# A two-helix minibinder against a Herpetosiphonaceae DUF177 protein

The starting design was a 66-residue minibinder with two helices joined by a loop, both resting against a DUF177 domain-containing protein from Herpetosiphonaceae. All structures and binding effects described here were computed, and none has been tested experimentally.

Target sequence: MSSELQFNVSQLLQEYVGATRQYTYENEQLDLGDGSRLRITEGDVKLTRTKNGVLVDAAMSGNVTLECVRCLSDFSQPVEFDFAEEYFATVHATTGAPLPEPEEPDVFKINGNHLLDLGDAAREYTLINLPIAPICRPDCRGLSFDGQNLNDNPEADNLDDQVIDERLAALKQLLKGA

Starting design: QRRILAIYEKIEKIIFKILSRRKSRKGNGKSFAKVYAIYEKRRLEMQLVLEEHARYYRYYLRRLRQ

Predicted complex (target, then binder):
Amino acid sequence: MSSELQFNVSQLLQEYVGATRQYTYENEQLDLGDGSRLRITEGDVKLTRTKNGVLVDAAMSGNVTLECVRCLSDFSQPVEFDFAEEYFATVHATTGAPLPEPEEPDVFKINGNHLLDLGDAAREYTLINLPIAPICRPDCRGLSFDGQNLNDNPEADNLDDQVIDERLAALKQLLKGA
Amino acid sequence: QRRILAIYEKIEKIIFKILSRRKSRKGNGKSFAKVYAIYEKRRLEMQLVLEEHARYYRYYLRRLRQ
Repeated sequence: MSSELQFNVSQLLQEYVGATRQYTYENEQLDLGDGSRLRITEGDVKLTRTKNGVLVDAAMSGNVTLECVRCLSDFSQPVEFDFAEEYFATVHATTGAPLPEPEEPDVFKINGNHLLDLGDAAREYTLINLPIAPICRPDCRGLSFDGQNLNDNPEADNLDDQVIDERLAALKQLLKGA
Repeated sequence: QRRILAIYEKIEKIIFKILSRRKSRKGNGKSFAKVYAIYEKRRLEMQLVLEEHARYYRYYLRRLRQ
């Protein structure tokens, strides 16, 4: 699964700057590092030979199973993003000699076997594009104080949580305009 | 709330790594602005979560006094 997001770029590294490779994906998975996975339903990837390595241009759409912060049920969160990130070569493609590494921290690198792991970049962009407080649906009623899911059992509501939800929605609209 | 804050702190670190890469690469201002907009969205999202939590706690305390 994740191997479809790893590329041997040894041949691309030997081509002129500006040479490209293009790939599309319709059903792939990416581990996000916390046990969750992105299920990629549509992906477009372009690799471009640069002076120092390979530029990745990617656009991806998919879903991640998350836990709703209101009712604690699992649900499928859609996510989509695009990015451009350069991966730096660490070993010369023809001579095998080590190359100078960038001074910047946290740069993406092509390893000594000329493998480019797109998963490294895609993971970062997936995570930042997910909500930090996911809600399964906009009108989720959440839990009662005794832990019952009010979407399934609305008669369990001993407090008027709807007033709180309405005020949160109004506040979100105000902050969104800022 | 504690779990959401931990998630936010992780996301903030990732965003700043991305912003640092964009800042080091002059001429990539569109990409920097796009990632900065994501940061602003997550920051506002976290602020809303904290405000909702404080509001709910005060509402609950008022209900107990009646």

Binder helix 1 laid a row of hydrophobic residues (Ile4, Ile7, Tyr8, Ile11, Ile14, Ile15 and Ile18) along the target's helical Tyr125, Leu127 and Ile128 and its loop residue Ile132. Basic side chains, including Lys17, Arg21 and Arg22, paired with nearby target acids. From helix 2, Arg42 and Glu45 hydrogen-bonded to the target backbone between Ile128 and Ala133.

Each round made a substitution in the parent sequence, meaning the best design up to that point.

## Round 1: Tyr56 to Val

Changing Tyr56 to Val left predicted binding essentially where it was. Neither the aromatic ring nor the smaller valine made steady contact with the target from this part of helix 2, so there was apparently little to lose. The parent sequence was kept.

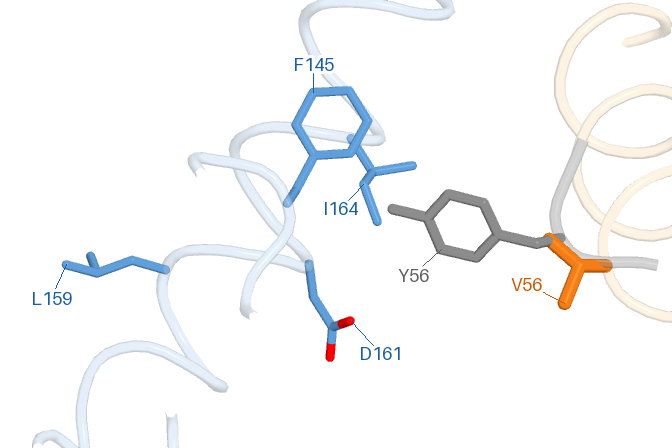
Binder Tyr56 to Val near target Phe145, Leu159, Asp161 and Ile164, with the old side chain gray, the new one orange and target residues blue. Only one of the repeated predictions is pictured each time, with dashes for its possible hydrogen bonds; the discussion ignores those that don't recur across predictions.

## Round 2: Leu48 to Gln

The next substitution was Leu48 to Gln, and the resulting binder was predicted to hold about as tightly as the parent sequence. This helix 2 position had no lasting target contact with either residue, which probably explains why a polar amide could replace a hydrophobic group. Leu48 stayed.

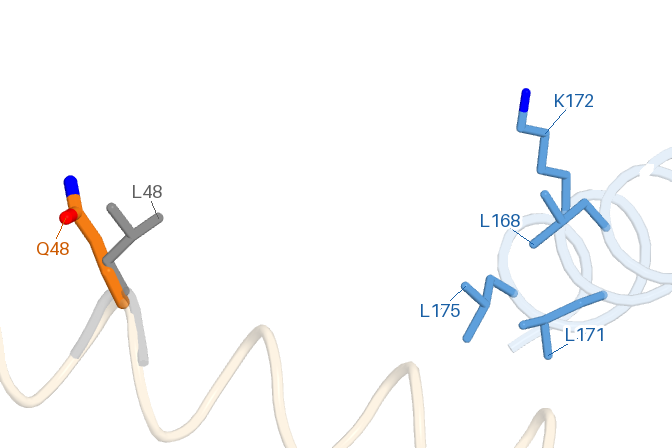
Binder Leu48 to Gln, with target Leu168, Leu171, Lys172 and Leu175.

## Round 3: Val49 to Tyr

With Val49 changed to Tyr, the binder was predicted to bind more tightly. Valine on helix 2 had only grazed the target's Ala133, whereas the longer tyrosine packed against it. The binder also shifted: Ile11 and Arg42 gained packing on target Ile132 as Met46 lost it, and Arg25 formed a salt bridge with target Glu104. The gain may have come from the ring's reach, the new seating or both. This variant became the parent sequence.

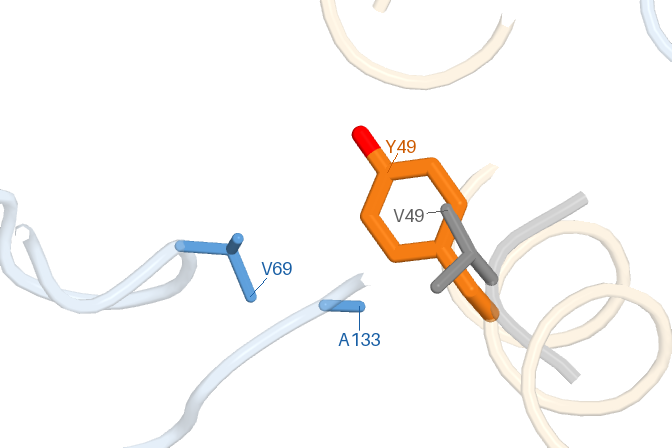
Binder Val49 to Tyr beside target Val69 and Ala133, with the old binder laid onto the new pose.

## Round 4: Ile11 to Tyr

The predicted effect of Ile11 to Tyr was strongly unfavorable. Isoleucine, in the middle of helix 1, had nestled against target Leu127, Ile128 and Ile132. The tyrosine variant could not be placed on the target with confidence, so its contacts were uncertain. A bulky ring with a polar tip may have been a poor match for this aliphatic patch. Ile11 was retained.

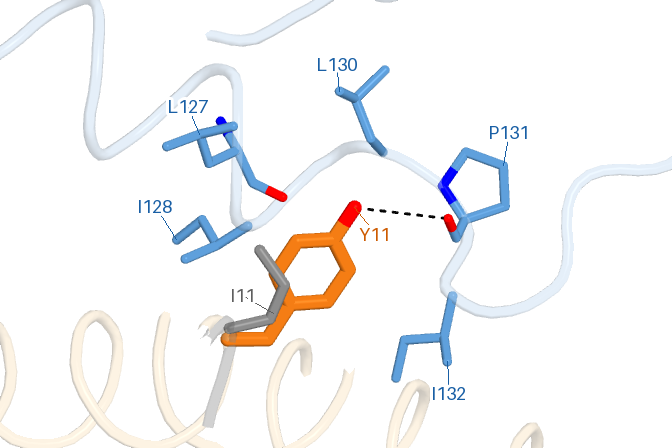
Binder Ile11 to Tyr, with target Leu127, Ile128, Leu130, Pro131 and Ile132.

## Round 5: Arg22 to Lys

Replacing Arg22 with Lys pushed predicted binding upward. Near the end of helix 1, lysine kept arginine's hydrogen bond to the backbone of target Ala84 and its salt bridge with Glu85, but lost a hydrogen bond to Tyr125. The pose moved, bringing binder Ile18 against target Glu124 and pairing binder Arg25 with Glu86. The slimmer side chain may have let its neighbors settle more comfortably. Lys22 was carried forward.

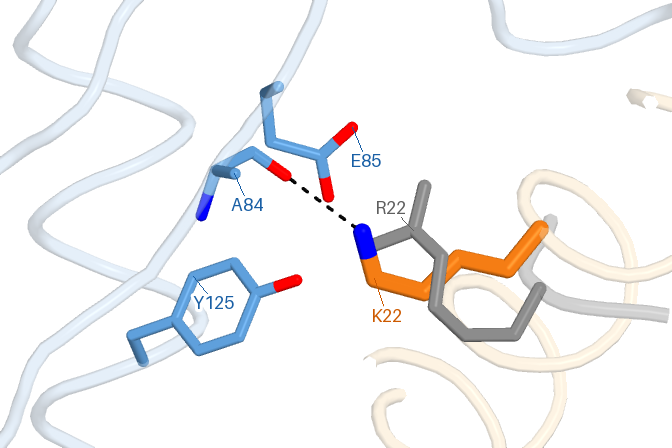
Binder Arg22 to Lys, with target Ala84, Glu85 and Tyr125.

## Round 6: Arg42 to Lys

Arg42 to Lys gave a binder modeled to be about as tight as the parent sequence. From helix 2, arginine had hydrogen-bonded to the backbone of target Ile128, Asn129 and Leu130 and packed on Asn129 and Ile132. Lysine kept all but the Asn129 contacts, while binder Glu45 lost its bond to target Ala133. Either cation can donate hydrogen bonds to backbone carbonyls, which may have been sufficient here. Arg42 stayed.

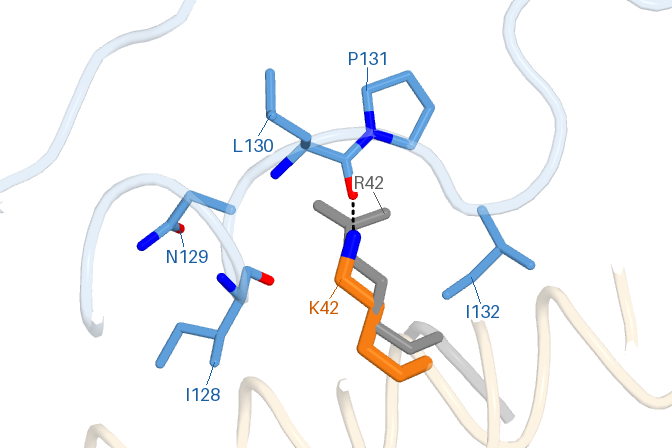
Binder Arg42 to Lys, with target Ile128, Asn129, Leu130, Pro131 and Ile132.

## Round 7: Lys22 to Leu

Once Lys22 was changed to Leu, the binder was expected to grip the target more tightly. Leucine gave up the hydrogen bond to target Ala84 and the salt bridge with Glu85, and only brushed those residues and Tyr125. Binder Arg21 gained packing on target Val107.

These contacts did not fully explain the improvement. Exposed polar pairs compete with water and can be worth little, and the progression from Arg to Lys to Leu suggested that a shorter side chain suited this spot. The Leu22 variant became the parent sequence.

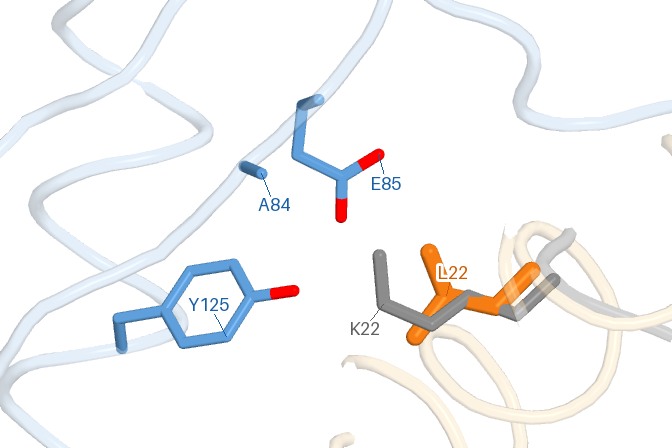
Binder Lys22 to Leu, with target Ala84, Glu85 and Tyr125.

## Round 8: Arg42 to Lys

On the Leu22 background, the computed effect of Arg42 to Lys was neutral. Lysine again missed the target's Asn129 backbone but held on to Ile128, Leu130 and Ile132. Elsewhere, binder Ile4 gained packing on target Ala133 and Ile11 lost it on Ile132. The Asn129 bond again appeared dispensable, and the parent sequence was unchanged.

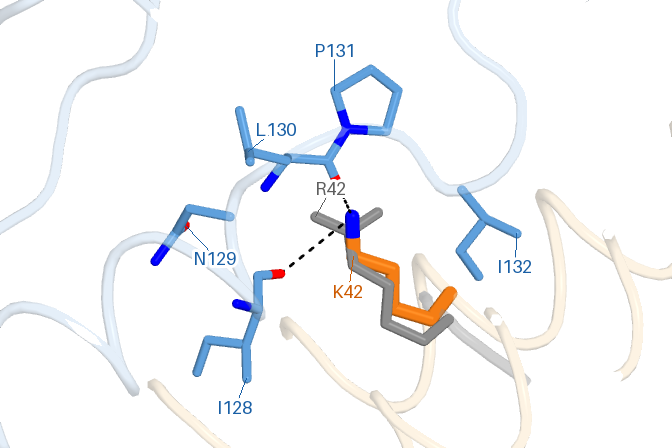
Binder Arg42 to Lys, shown against the target stretch from Ile128 to Ile132.

## Round 9: Ile11 to Tyr

Ile11 to Tyr, now alongside Leu22, drove predicted binding sharply downward. This time there was a pose to examine. Tyrosine kept isoleucine's packing on target Leu127, Ile128 and Ile132, added Leu130, and hydrogen-bonded to the backbone of Leu127, Leu130 and Pro131. The extra contacts did not account for the loss, though fitting the larger ring may have carried a cost in strain or desolvation. Ile11 remained.

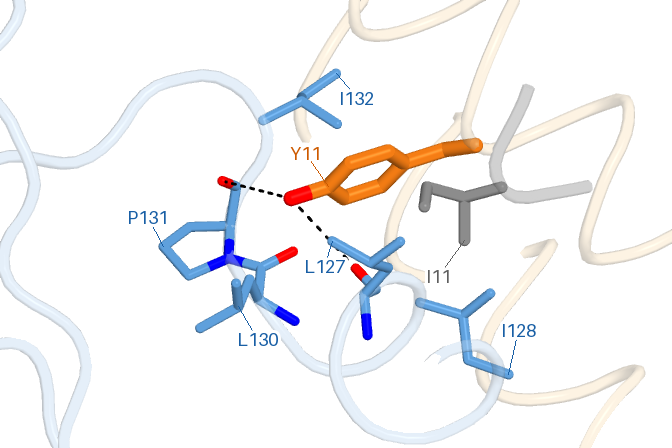
Binder Ile11 to Tyr among target Leu127, Ile128, Leu130, Pro131 and Ile132.

## Round 10: Lys17 to Ile

The Lys17 to Ile variant was predicted to be a far looser binder than the parent sequence. Lysine on helix 1 had lain against target Asp106 and formed a salt bridge with Glu124. Isoleucine instead packed on Glu124, Leu127 and Ile128, and the binder shifted.

Binder Ile14, Arg21 and Arg25 picked up contacts, but Tyr8 came off target Ile132, and Ile11 came off Leu127 and Ile128. The charge pair may therefore have helped to keep the helix in register. The substitution was dropped.

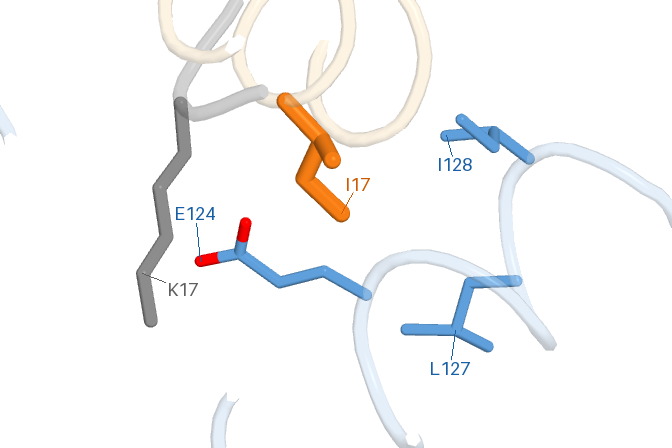
Binder Lys17 to Ile with target Glu124, Leu127 and Ile128, the old binder laid onto the new pose.

## Round 11: Lys17 to Arg

With Lys17 changed to Arg, the binder was modeled to bind much as before. Arginine reproduced both the packing on target Asp106 and the salt bridge with Glu124. Together with round 10, this suggested that the acidic site needed a long, positive side chain and accepted either kind. Lys17 was kept.

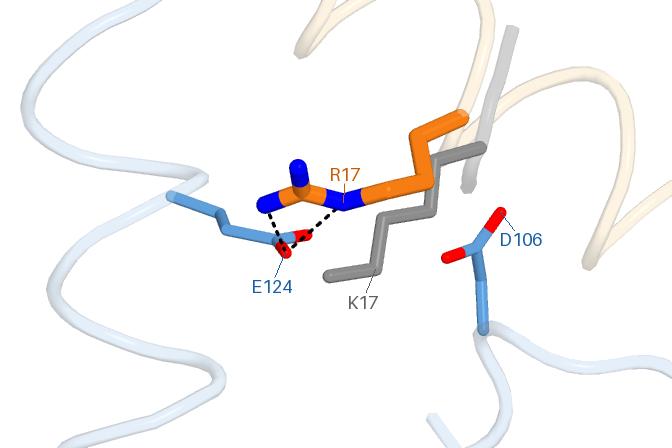
Binder Lys17 to Arg, with target Asp106 and Glu124.

## Round 12: Ile4 to Val

Ile4 to Val had no clear effect on predicted binding. At the start of helix 1, both side chains made only glancing contact with target Val69, Ile132 and Ala133, so removing a carbon probably cost little. Binder Ile7 and Met46 gained packing on target Ile132, while Arg42 lost it. The parent sequence stood.

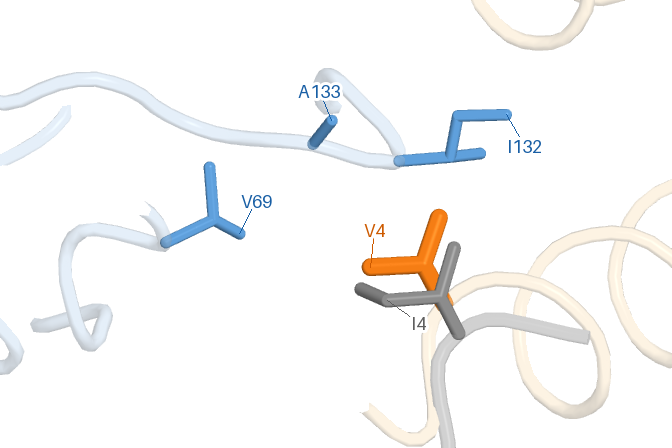
Binder Ile4 to Val, with target Val69, Ile132 and Ala133.

## Round 13: Glu45 to Ile

Swapping Glu45 for Ile pushed predicted binding downward. The helix 2 glutamate had packed on target Pro131 and Ile132 and hydrogen-bonded to the backbone of Ile132 and Ala133. Isoleucine, whose side chain cannot form such bonds, packed on Ile132, Leu174 and Leu175 in a shifted pose.

Binder Ile4, Met46 and Glu52 found new packing, while Ile11 lost target Ile132. The added nonpolar contact apparently failed to make up for the backbone bonds. Glu45 stayed.

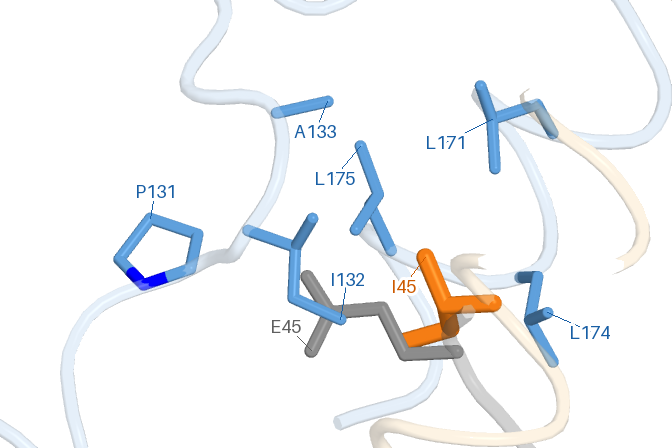
Binder Glu45 to Ile, with target Pro131, Ile132, Ala133, Leu171, Leu174 and Leu175.

## Round 14: Ile7 to Thr

Ile7 to Thr produced a binder expected to be roughly as tight as the parent sequence. Both residues only skimmed target Ile132 from helix 1, so a smaller, polar group was presumably easy to accommodate. Binder Ile4 gained packing on target Val69, and Lys10 paired with target Asp34, without a net benefit. Ile7 was retained.

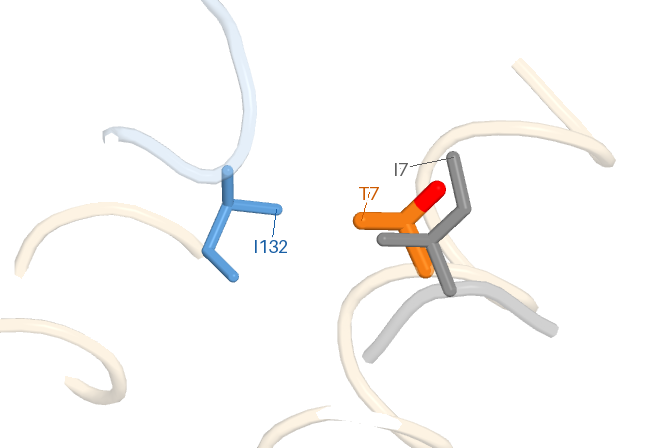
Binder Ile7 to Thr beside target Ile132.

## Round 15: Tyr56 to Val

When Tyr56 was changed to Val in the current parent sequence, modeled binding was about the same. As in round 1, neither side chain engaged the target steadily, so the intervening substitutions seemed to have given this position no new role. Tyr56 stayed.

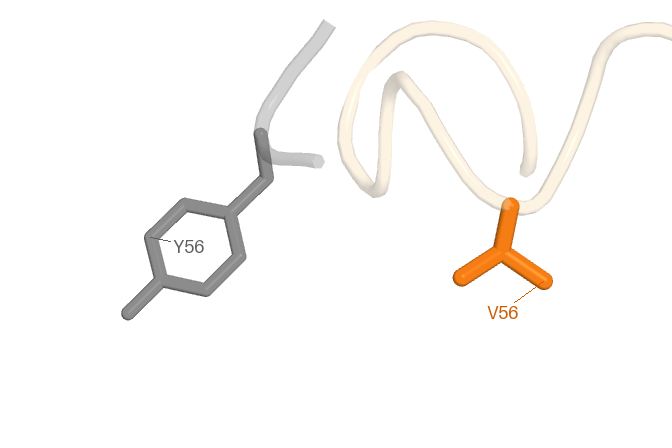
Binder Tyr56 to Val, with the old binder laid onto the new pose and no target residue close enough to draw.

## Round 16: Glu45 to Trp

The predicted effect of Glu45 to Trp was unfavorable. Tryptophan packed on target Ile132 and Ala133 but lost glutamate's hydrogen bonds to their backbone and its contact with Pro131. Binder Ile11 again came off target Ile132. Since both an aliphatic and an aromatic replacement fared worse, the site probably favored a carboxylate able to accept hydrogen bonds from backbone amides. Glu45 was kept.

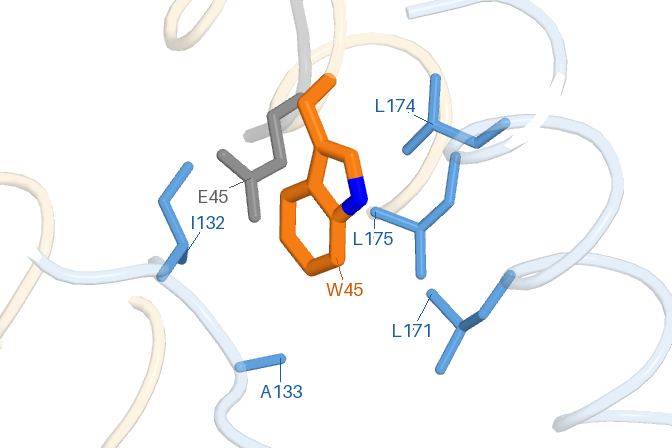
Binder Glu45 to Trp, with target Ile132, Ala133, Leu171, Leu174 and Leu175.

## The final design

The best design came from round 7 and combined Val49 to Tyr with Arg22 to Leu, reached by way of Lys. It was predicted to bind far better than the starting design, with a confidently modeled interface. Neither new side chain was among the steady contacts in the final model, so their benefit may have been indirect, through the seating of the helices.

Final design: QRRILAIYEKIEKIIFKILSRLKSRKGNGKSFAKVYAIYEKRRLEMQLYLEEHARYYRYYLRRLRQ

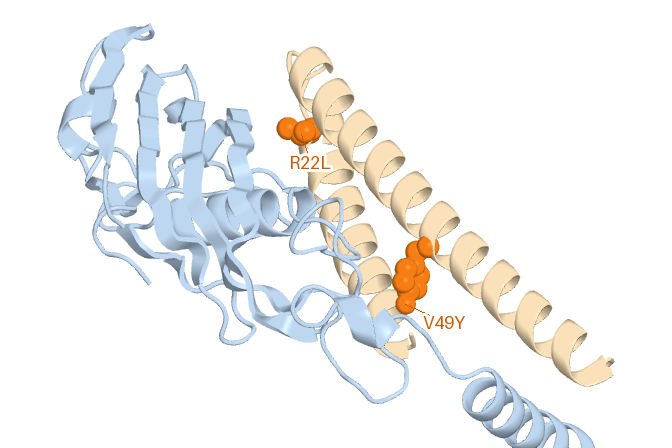
The whole final complex, with the target pale blue, the binder pale orange and the side chains that differ from the start as orange spheres.

## What this target wants from a binder

The predictions favored a hydrophobic stripe on binder helix 1, made of Tyr8, Ile11, Ile14, Ile15 and Ile18, covering the target's Tyr125, Leu127, Ile128 and Ile132, with Ile38 contributing from helix 2. Of these binder positions only 11 was varied, and it strongly preferred isoleucine to tyrosine.

Around that stripe, the models favored Lys or Arg at binder position 17 facing target Glu124, Arg or Lys at 42 for the target backbone at Ile128 and Leu130, and Glu at 45 for the backbone of Ile132 and Ala133. Binder Arg3, Arg21 and Lys34 also formed salt bridges but were never substituted. At the margins, Leu at 22 and Tyr at 49 did best, while positions 4, 7, 48 and 56 tolerated the changes tried.

The predictions argued against a bulky aromatic ring at 11 and against hydrophobic replacements for the charges at 17 and 45, even where these made new contacts.